# Antibody Fv mutations against archaeal ribosomal protein uL23

Target, archaeal large ribosomal subunit protein uL23: MALIKYPITTEKAIGMIELQNKIVFVVDKSATKPGVKEEVEKTFGVKVAQVNILITPKGQKRAYVKLAKGFSADEVAAKMGVA

Starting Fv, numbered sequentially along each chain: VH: EVQLLESGGGLVQPGGSLRLSCAASGFTFSNNNMGWVRQAPGKGLEWVSSINIFGDIIYYADSVKGRFTISRDNSKNTLYLQMNSLRAEDTAVYYCAKGSFYRRHWYFSYWGQGTLVTVSS VL: DIQMTQSPSSLSASVGDRVTITCRASQYIRSGLNWYQQKPGKAPKLLIYSASRLQSGVPSRFSGSGSGTDFTLTISSLQPEDFATYYCQQGYTSSSTFGQGTKVEIK

All structures and binding outcomes described here came from a prediction model and were not measured.

## The heavy-chain CDR-H2 and CDR-H3 loops

In step 1, heavy-chain Arg103 to Asn and Arg104 to Tyr were evaluated together, and the predicted effect on binding was unfavorable. The pair removed positive charge from CDR-H3. Neither the starting design nor the variant could be placed reliably on the target, so contacts could not explain the decline. The starting design was kept.

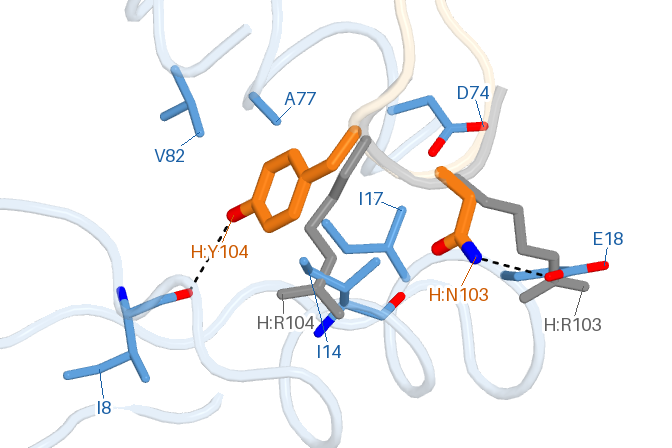
Heavy-chain Arg103 to Asn and Arg104 to Tyr, with old side chains in gray, new ones in orange and target residues, including Ile14, Glu18 and Asp74, in blue. Dashes in these pictures mark polar contacts in a single prediction; only those that persist from model to model count as bonds in the text.

For step 2, heavy-chain Asn52 to Thr with Tyr59 to Phe, predicted binding was down. These CDR-H2 mutations took away an amide and a phenolic hydroxyl, both able to form hydrogen bonds. The binding mode remained uncertain, and the pair was dropped.

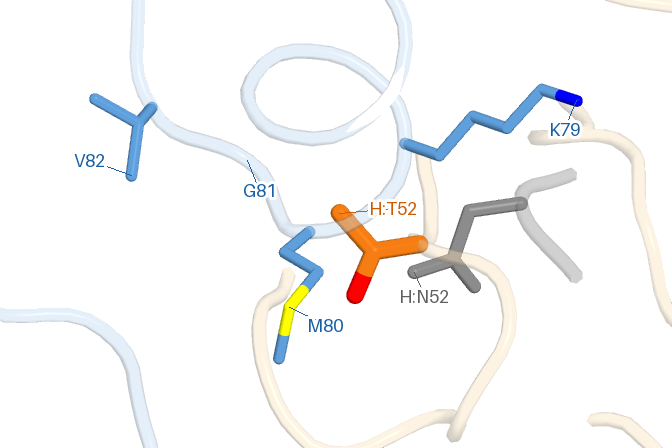
Heavy-chain Asn52 to Thr, shown with target Lys79, Met80, Gly81 and Val82.

Step 3 introduced heavy-chain Phe101 to Leu and Arg104 to His, and the binder was expected to bind less readily. CDR-H3 lost a phenyl ring and a positive charge, but there was again no dependable complex to interpret. The starting design remained the best so far.

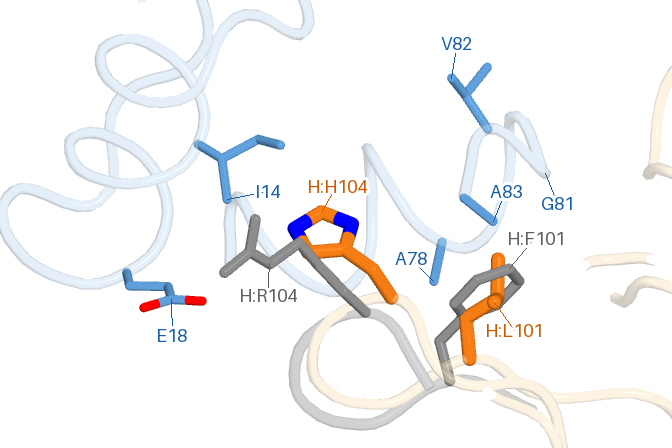
Heavy-chain Phe101 to Leu and Arg104 to His, shown with target Ile14, Glu18, Ala78 and Val82.

In step 4, heavy-chain Ile53 to Leu with Asp56 to Ser appeared to boost predicted binding greatly. A well-defined complex emerged, in which Leu53 lay against the target's helical residues Phe44 and Met80, and Ser56 rested on target Tyr6, in a strand near the N-terminus. Leucine branches farther from the backbone than isoleucine and may have fitted this nonpolar surface better, while serine may have avoided the cost of holding a carboxylate against an aromatic ring. Their separate contributions were unknown, and both were carried forward.

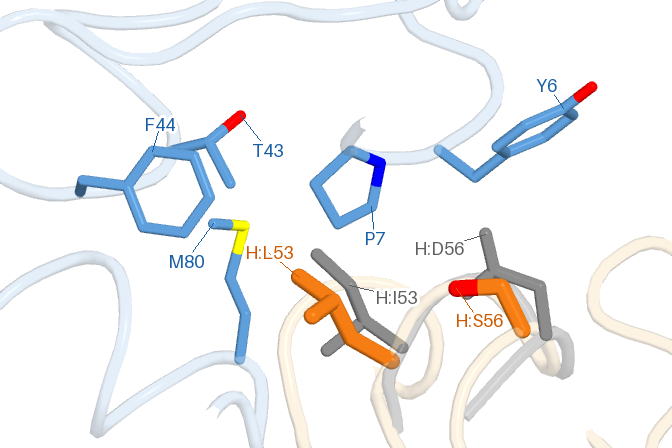
Heavy-chain Ile53 to Leu and Asp56 to Ser, shown with target Tyr6, Pro7, Phe44 and Met80.

Modeling of step 5 suggested that heavy-chain Asn31 to Asp with Ser56 to Asp loosened binding sharply relative to the best design so far. Asn31, in CDR-H1, had only grazed target Thr43, while Ser56 had contacted target Tyr6. The variant had no reliable placement. Aspartate at 56 had now accompanied an uncertain complex with either isoleucine or leucine at 53, although the added charge at 31 could also have contributed. Neither mutation was kept.

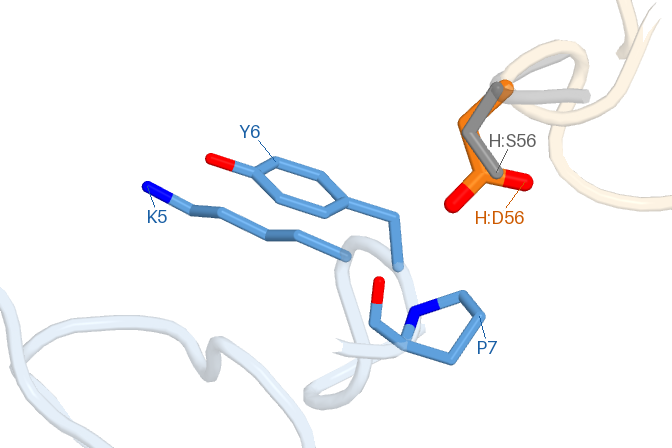
Heavy-chain Ser56 to Asp, shown with target Lys5, Tyr6 and Pro7.

Step 6, heavy-chain Phe54 to Trp with Arg104 to Tyr, probably impaired binding severely, according to the prediction. Phe54 had occupied a largely nonpolar pocket lined by target Ile4, Lys5, Tyr6, Pro7, Phe44 and Met80, and Arg104 had formed a salt bridge with target Glu75. The indole may have been too bulky for the pocket, and tyrosine could not supply the charge pairing. The complex became uncertain, and the pair was discarded.

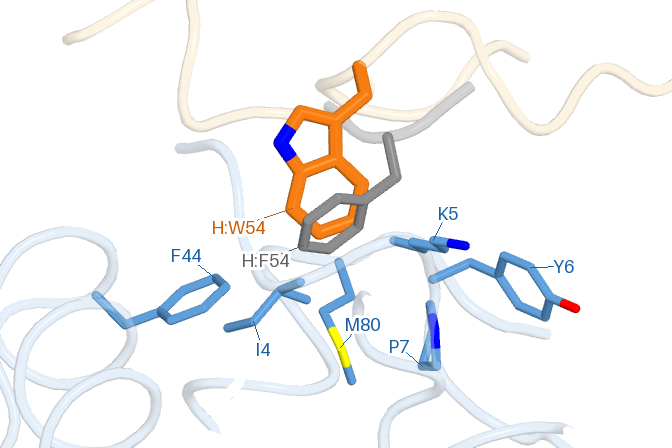
Heavy-chain Phe54 to Trp, shown with target Ile4, Tyr6, Pro7, Phe44 and Met80.

## The CDR-H1 and CDR-H2 side of the interface

Step 7 evaluated heavy-chain Asn33 to Ser with Ile57 to Met, and the computed result was strongly unfavorable. Asn33 had hydrogen-bonded to the backbone of target Lys79, and Ile57 had covered Gly81 and Val82 in the target's C-terminal tail. Serine may have been too short to reach that backbone, and flexible methionine may have held the tail less firmly. No clear binding mode survived, and the step 4 design was retained.

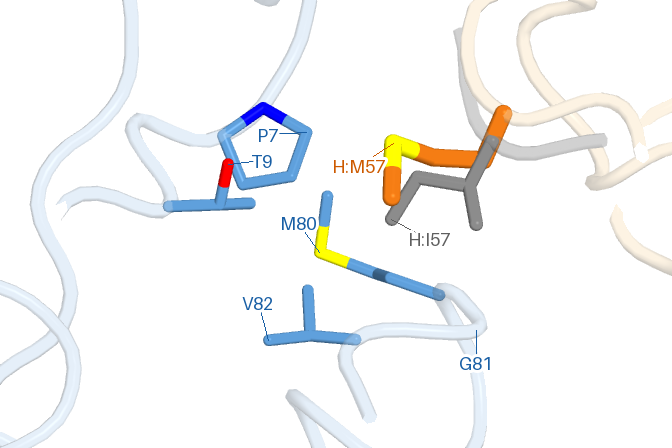
Heavy-chain Ile57 to Met, shown with target Pro7, Thr9, Gly81 and Val82.

For step 8, heavy-chain Asn33 to Lys with Ile57 to Val, predicted binding was far down. The same contacts with target Lys79, Gly81 and Val82 were at stake, and again the Fv could not be positioned with confidence. Lysine brought extra length and a like charge near Lys79, while valine offered less nonpolar surface. Steps 7 and 8 suggested a need for a close fit at one or both positions, without showing which. Both mutations were set aside.

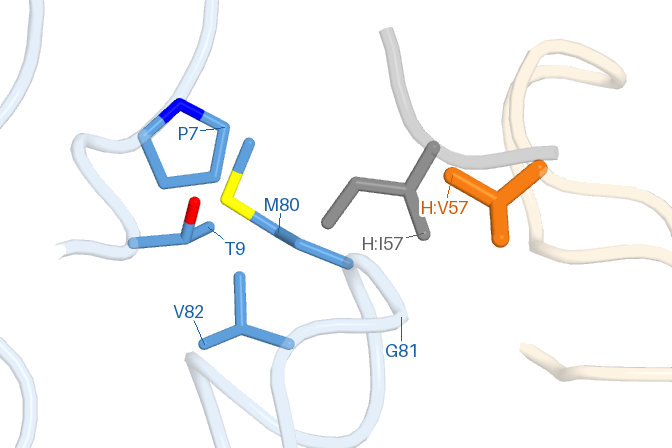
Heavy-chain Ile57 to Val, shown with target Pro7, Met80, Gly81 and Val82.

Step 9 introduced heavy-chain Asn52 to Met and Leu53 to Ile, and the binder was predicted to bind much less readily. Met52 touched target Met80 and Gly81 but gave up the hydrogen bond that Asn52 had made to the Met80 backbone. Ile53 kept target Phe44 and lost Met80. Elsewhere, heavy-chain Phe54 gained contact with target Phe25, while heavy-chain Ile57 came away from Gly81 and Val82. The new nonpolar contacts apparently did not make up for the poorer hold on the target's C-terminal segment, and the variant was dropped.

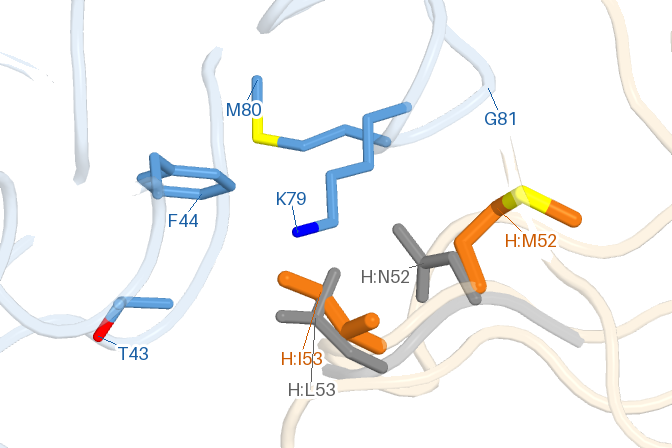
Heavy-chain Asn52 to Met and Leu53 to Ile, shown with target Phe44, Met80 and Gly81.

In step 10, heavy-chain Leu53 to Ala with Ser56 to Asn appeared to compromise modeled binding badly. Alanine was probably too small to span target Phe44 and Met80 as leucine had. Asparagine was uncharged but about as large as aspartate, so size as well as charge might have mattered beside target Tyr6. With the complex unresolved, the two effects could not be separated, and the step 4 design stood.

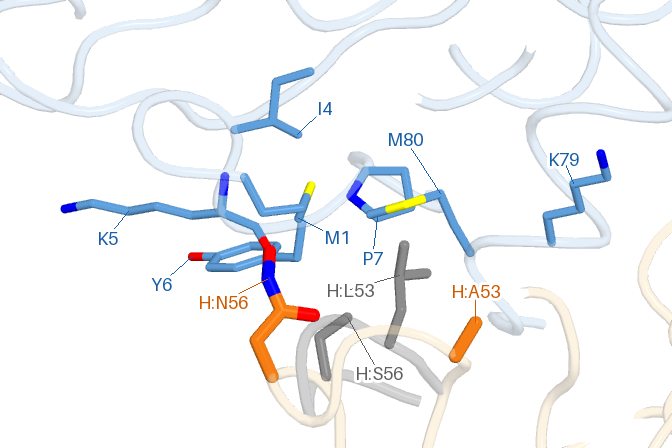
Heavy-chain Leu53 to Ala and Ser56 to Asn, shown with target Tyr6, Pro7, Lys79 and Met80.

## CDR-H3, CDR-L3 and heavy-chain position 54

The modeled complex for step 11 suggested that heavy-chain Arg104 to Lys with light-chain Ser94 to Thr tightened binding relative to the best design so far. Lys104 kept a positive charge against the target's helical Glu75, although the salt bridge gave way to simple contact. Position 94, in CDR-L3, had no consistent target contact before or after, and heavy-chain Phe54 additionally reached target Phe25. A small adjustment in how the Fv sat may have helped, but the contacts did not clearly explain the gain. Both mutations were carried forward.

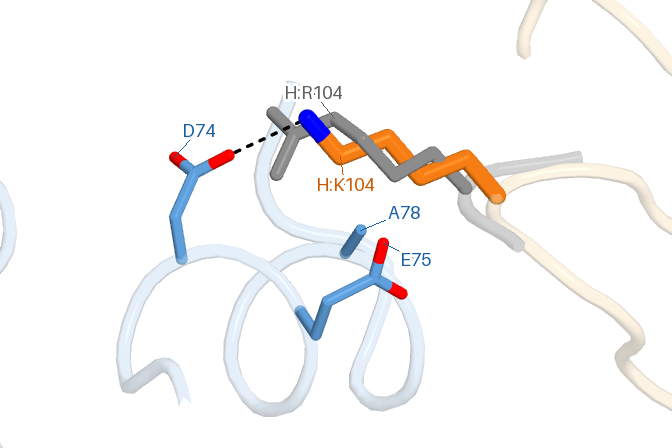
Heavy-chain Arg104 to Lys, shown with target Asp74, Glu75 and Ala78.

Step 12, heavy-chain Phe54 to Ser with Trp106 to Tyr, was predicted to impair binding heavily. Serine could hardly have filled the space that Phe54 had occupied among target Tyr6, Pro7, Phe25, Phe44 and their neighbors. In CDR-H3, Trp106 had leaned against target Lys79, and tyrosine offered a smaller ring face. Either loss could have left the complex ill defined, and the step 11 design was retained.

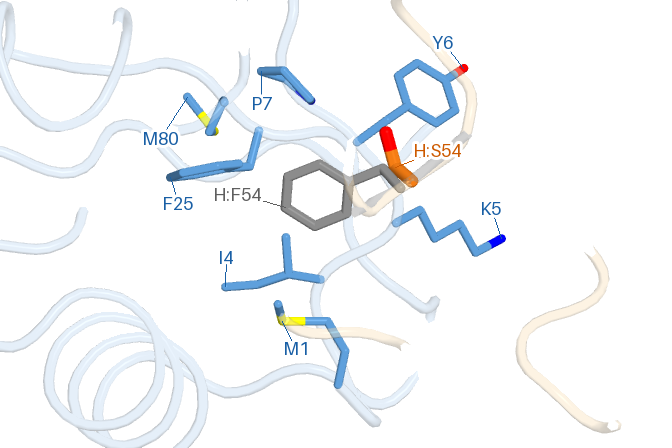
Heavy-chain Phe54 to Ser, shown with target Ile4, Tyr6, Pro7, Phe25 and Met80.

In step 13, heavy-chain Phe54 to Tyr and Arg103 to Asn were evaluated, and the predicted effect was favorable. Tyr54 kept the pocket contacts from target Ile4 through Pro7 and with Phe44 and Met80, though not with Phe25. Arg103 had only brushed target Glu75, and Asn103 made no lasting contact. The pocket thus seemed to accept a six-membered aromatic ring with or without a hydroxyl, but no new contact accounted for the improvement. Asn103 had also been part of the unfavorable pair in step 1, so it could not be called beneficial by itself. Both mutations entered the best design so far.

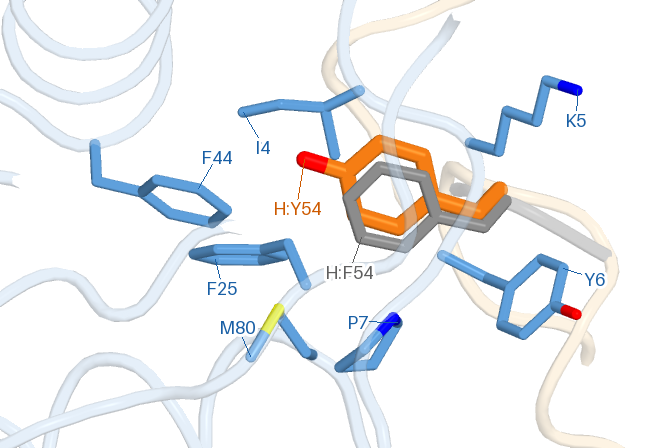
Heavy-chain Phe54 to Tyr, shown with target Ile4, Tyr6, Pro7, Phe25, Phe44 and Met80.

## Along CDR-H2

For step 14, heavy-chain Asn52 to Arg with Tyr59 to Ile, computed binding fell steeply. Asn52 and Tyr59 had hydrogen-bonded to the backbone of target Met80 and Gly81, respectively. Arginine was probably too long to reproduce the amide's geometry, and isoleucine had no polar side-chain group. The variant lacked a convincing placement and was discarded.

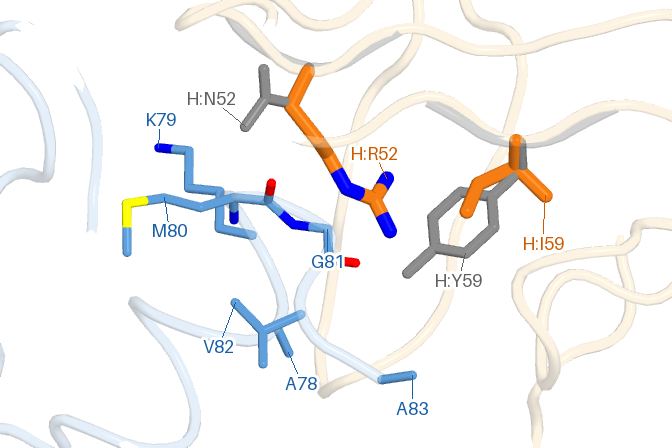
Heavy-chain Asn52 to Arg and Tyr59 to Ile, shown with target Lys79, Met80, Gly81 and Val82.

Step 15 introduced heavy-chain Ser56 to Arg and Tyr59 to His, and the binder was expected to bind far less readily. Arginine put a long, charged side chain where serine had met target Tyr6, and histidine may have fallen short of the Gly81 backbone that Tyr59 had reached. The binding mode became uncertain, as with every other replacement of Ser56, and the step 13 design was kept.

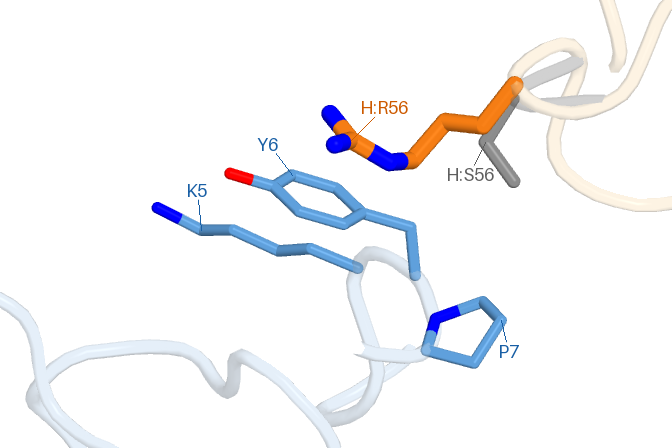
Heavy-chain Ser56 to Arg, shown with target Lys5, Tyr6 and Pro7.

In step 16, heavy-chain Leu53 to Ile with Tyr54 to Gln appeared to compromise predicted binding severely. The Fv shifted, and Gln54 merely skimmed target Met1 and Met80 instead of filling the pocket. Ile53 kept target Phe44 but exchanged Met80 for Lys79. Heavy-chain Asn31 gained contact with Phe44 and a backbone hydrogen bond to Lys79, and heavy-chain Asn52 moved its hydrogen bond from the Met80 backbone to that of Lys79. Heavy-chain Asn33 lost its bond to Lys79, and Ser56 left target Tyr6. The rearranged contacts apparently could not substitute for the aromatic anchor and the original fit, and the pair was not kept.

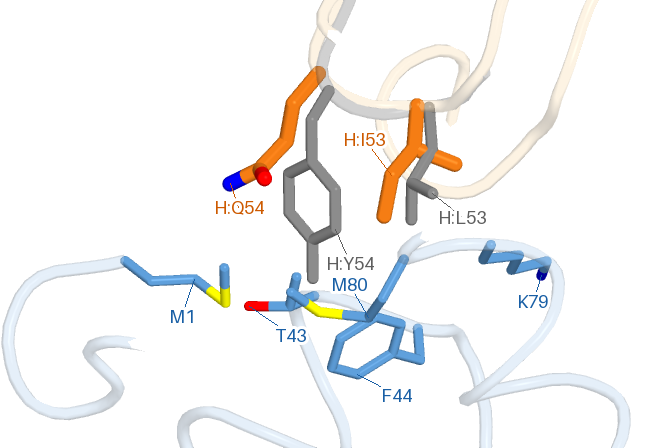
Heavy-chain Leu53 to Ile and Tyr54 to Gln, shown with target Met1, Phe44, Lys79 and Met80.

## The interface as a whole

The best design overall came from step 13: VH: EVQLLESGGGLVQPGGSLRLSCAASGFTFSNNNMGWVRQAPGKGLEWVSSINLYGSIIYYADSVKGRFTISRDNSKNTLYLQMNSLRAEDTAVYYCAKGSFYNKHWYFSYWGQGTLVTVSS VL: DIQMTQSPSSLSASVGDRVTITCRASQYIRSGLNWYQQKPGKAPKLLIYSASRLQSGVPSRFSGSGSGTDFTLTISSLQPEDFATYYCQQGYTTSSTFGQGTKVEIK

It carried heavy-chain Ile53 to Leu, Phe54 to Tyr, Asp56 to Ser, Arg103 to Asn and Arg104 to Lys, together with light-chain Ser94 to Thr. It was predicted to bind far better than the starting design, through a confidently modeled interface.

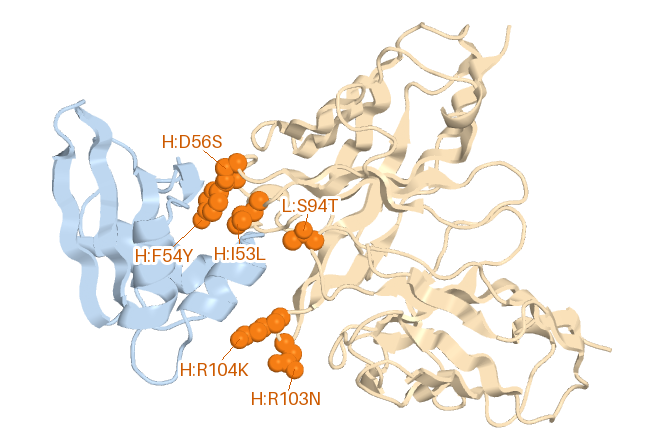
The whole final complex, with the target in pale blue, the binder in pale orange and side chains that differ from the start as orange spheres.

The predictions favored an interface carried mainly by heavy-chain CDR-H2. Position 54 suited tyrosine or phenylalanine in the pocket formed by target Ile4 through Pro7, Phe44 and Met80. Beside it, leucine at 53 spanned Phe44 and Met80, and a small, neutral serine at 56 fitted against Tyr6.

The target's C-terminal segment favored polar side chains of the appropriate reach, with heavy-chain Asn33, Asn52 and Tyr59 hydrogen-bonding to the backbone of Lys79, Met80 and Gly81, respectively. Around them, heavy-chain Ile57 covered Gly81 and Val82, heavy-chain Phe101 lay on Ala78 and Lys79, and light-chain Thr94 met Ala83 in the final model. Variants without lysine or arginine at heavy-chain 104 fared worse, although that residue was not among the final contacts.

Because mutations were always paired, no residue's role was isolated. Within that limit, the predictions argued against tryptophan, serine or glutamine at heavy-chain 54, isoleucine or alanine at 53, larger or charged side chains at 56, replacing Ile57, and giving up the hydrogen bonds from positions 33, 52 and 59 to the target backbone.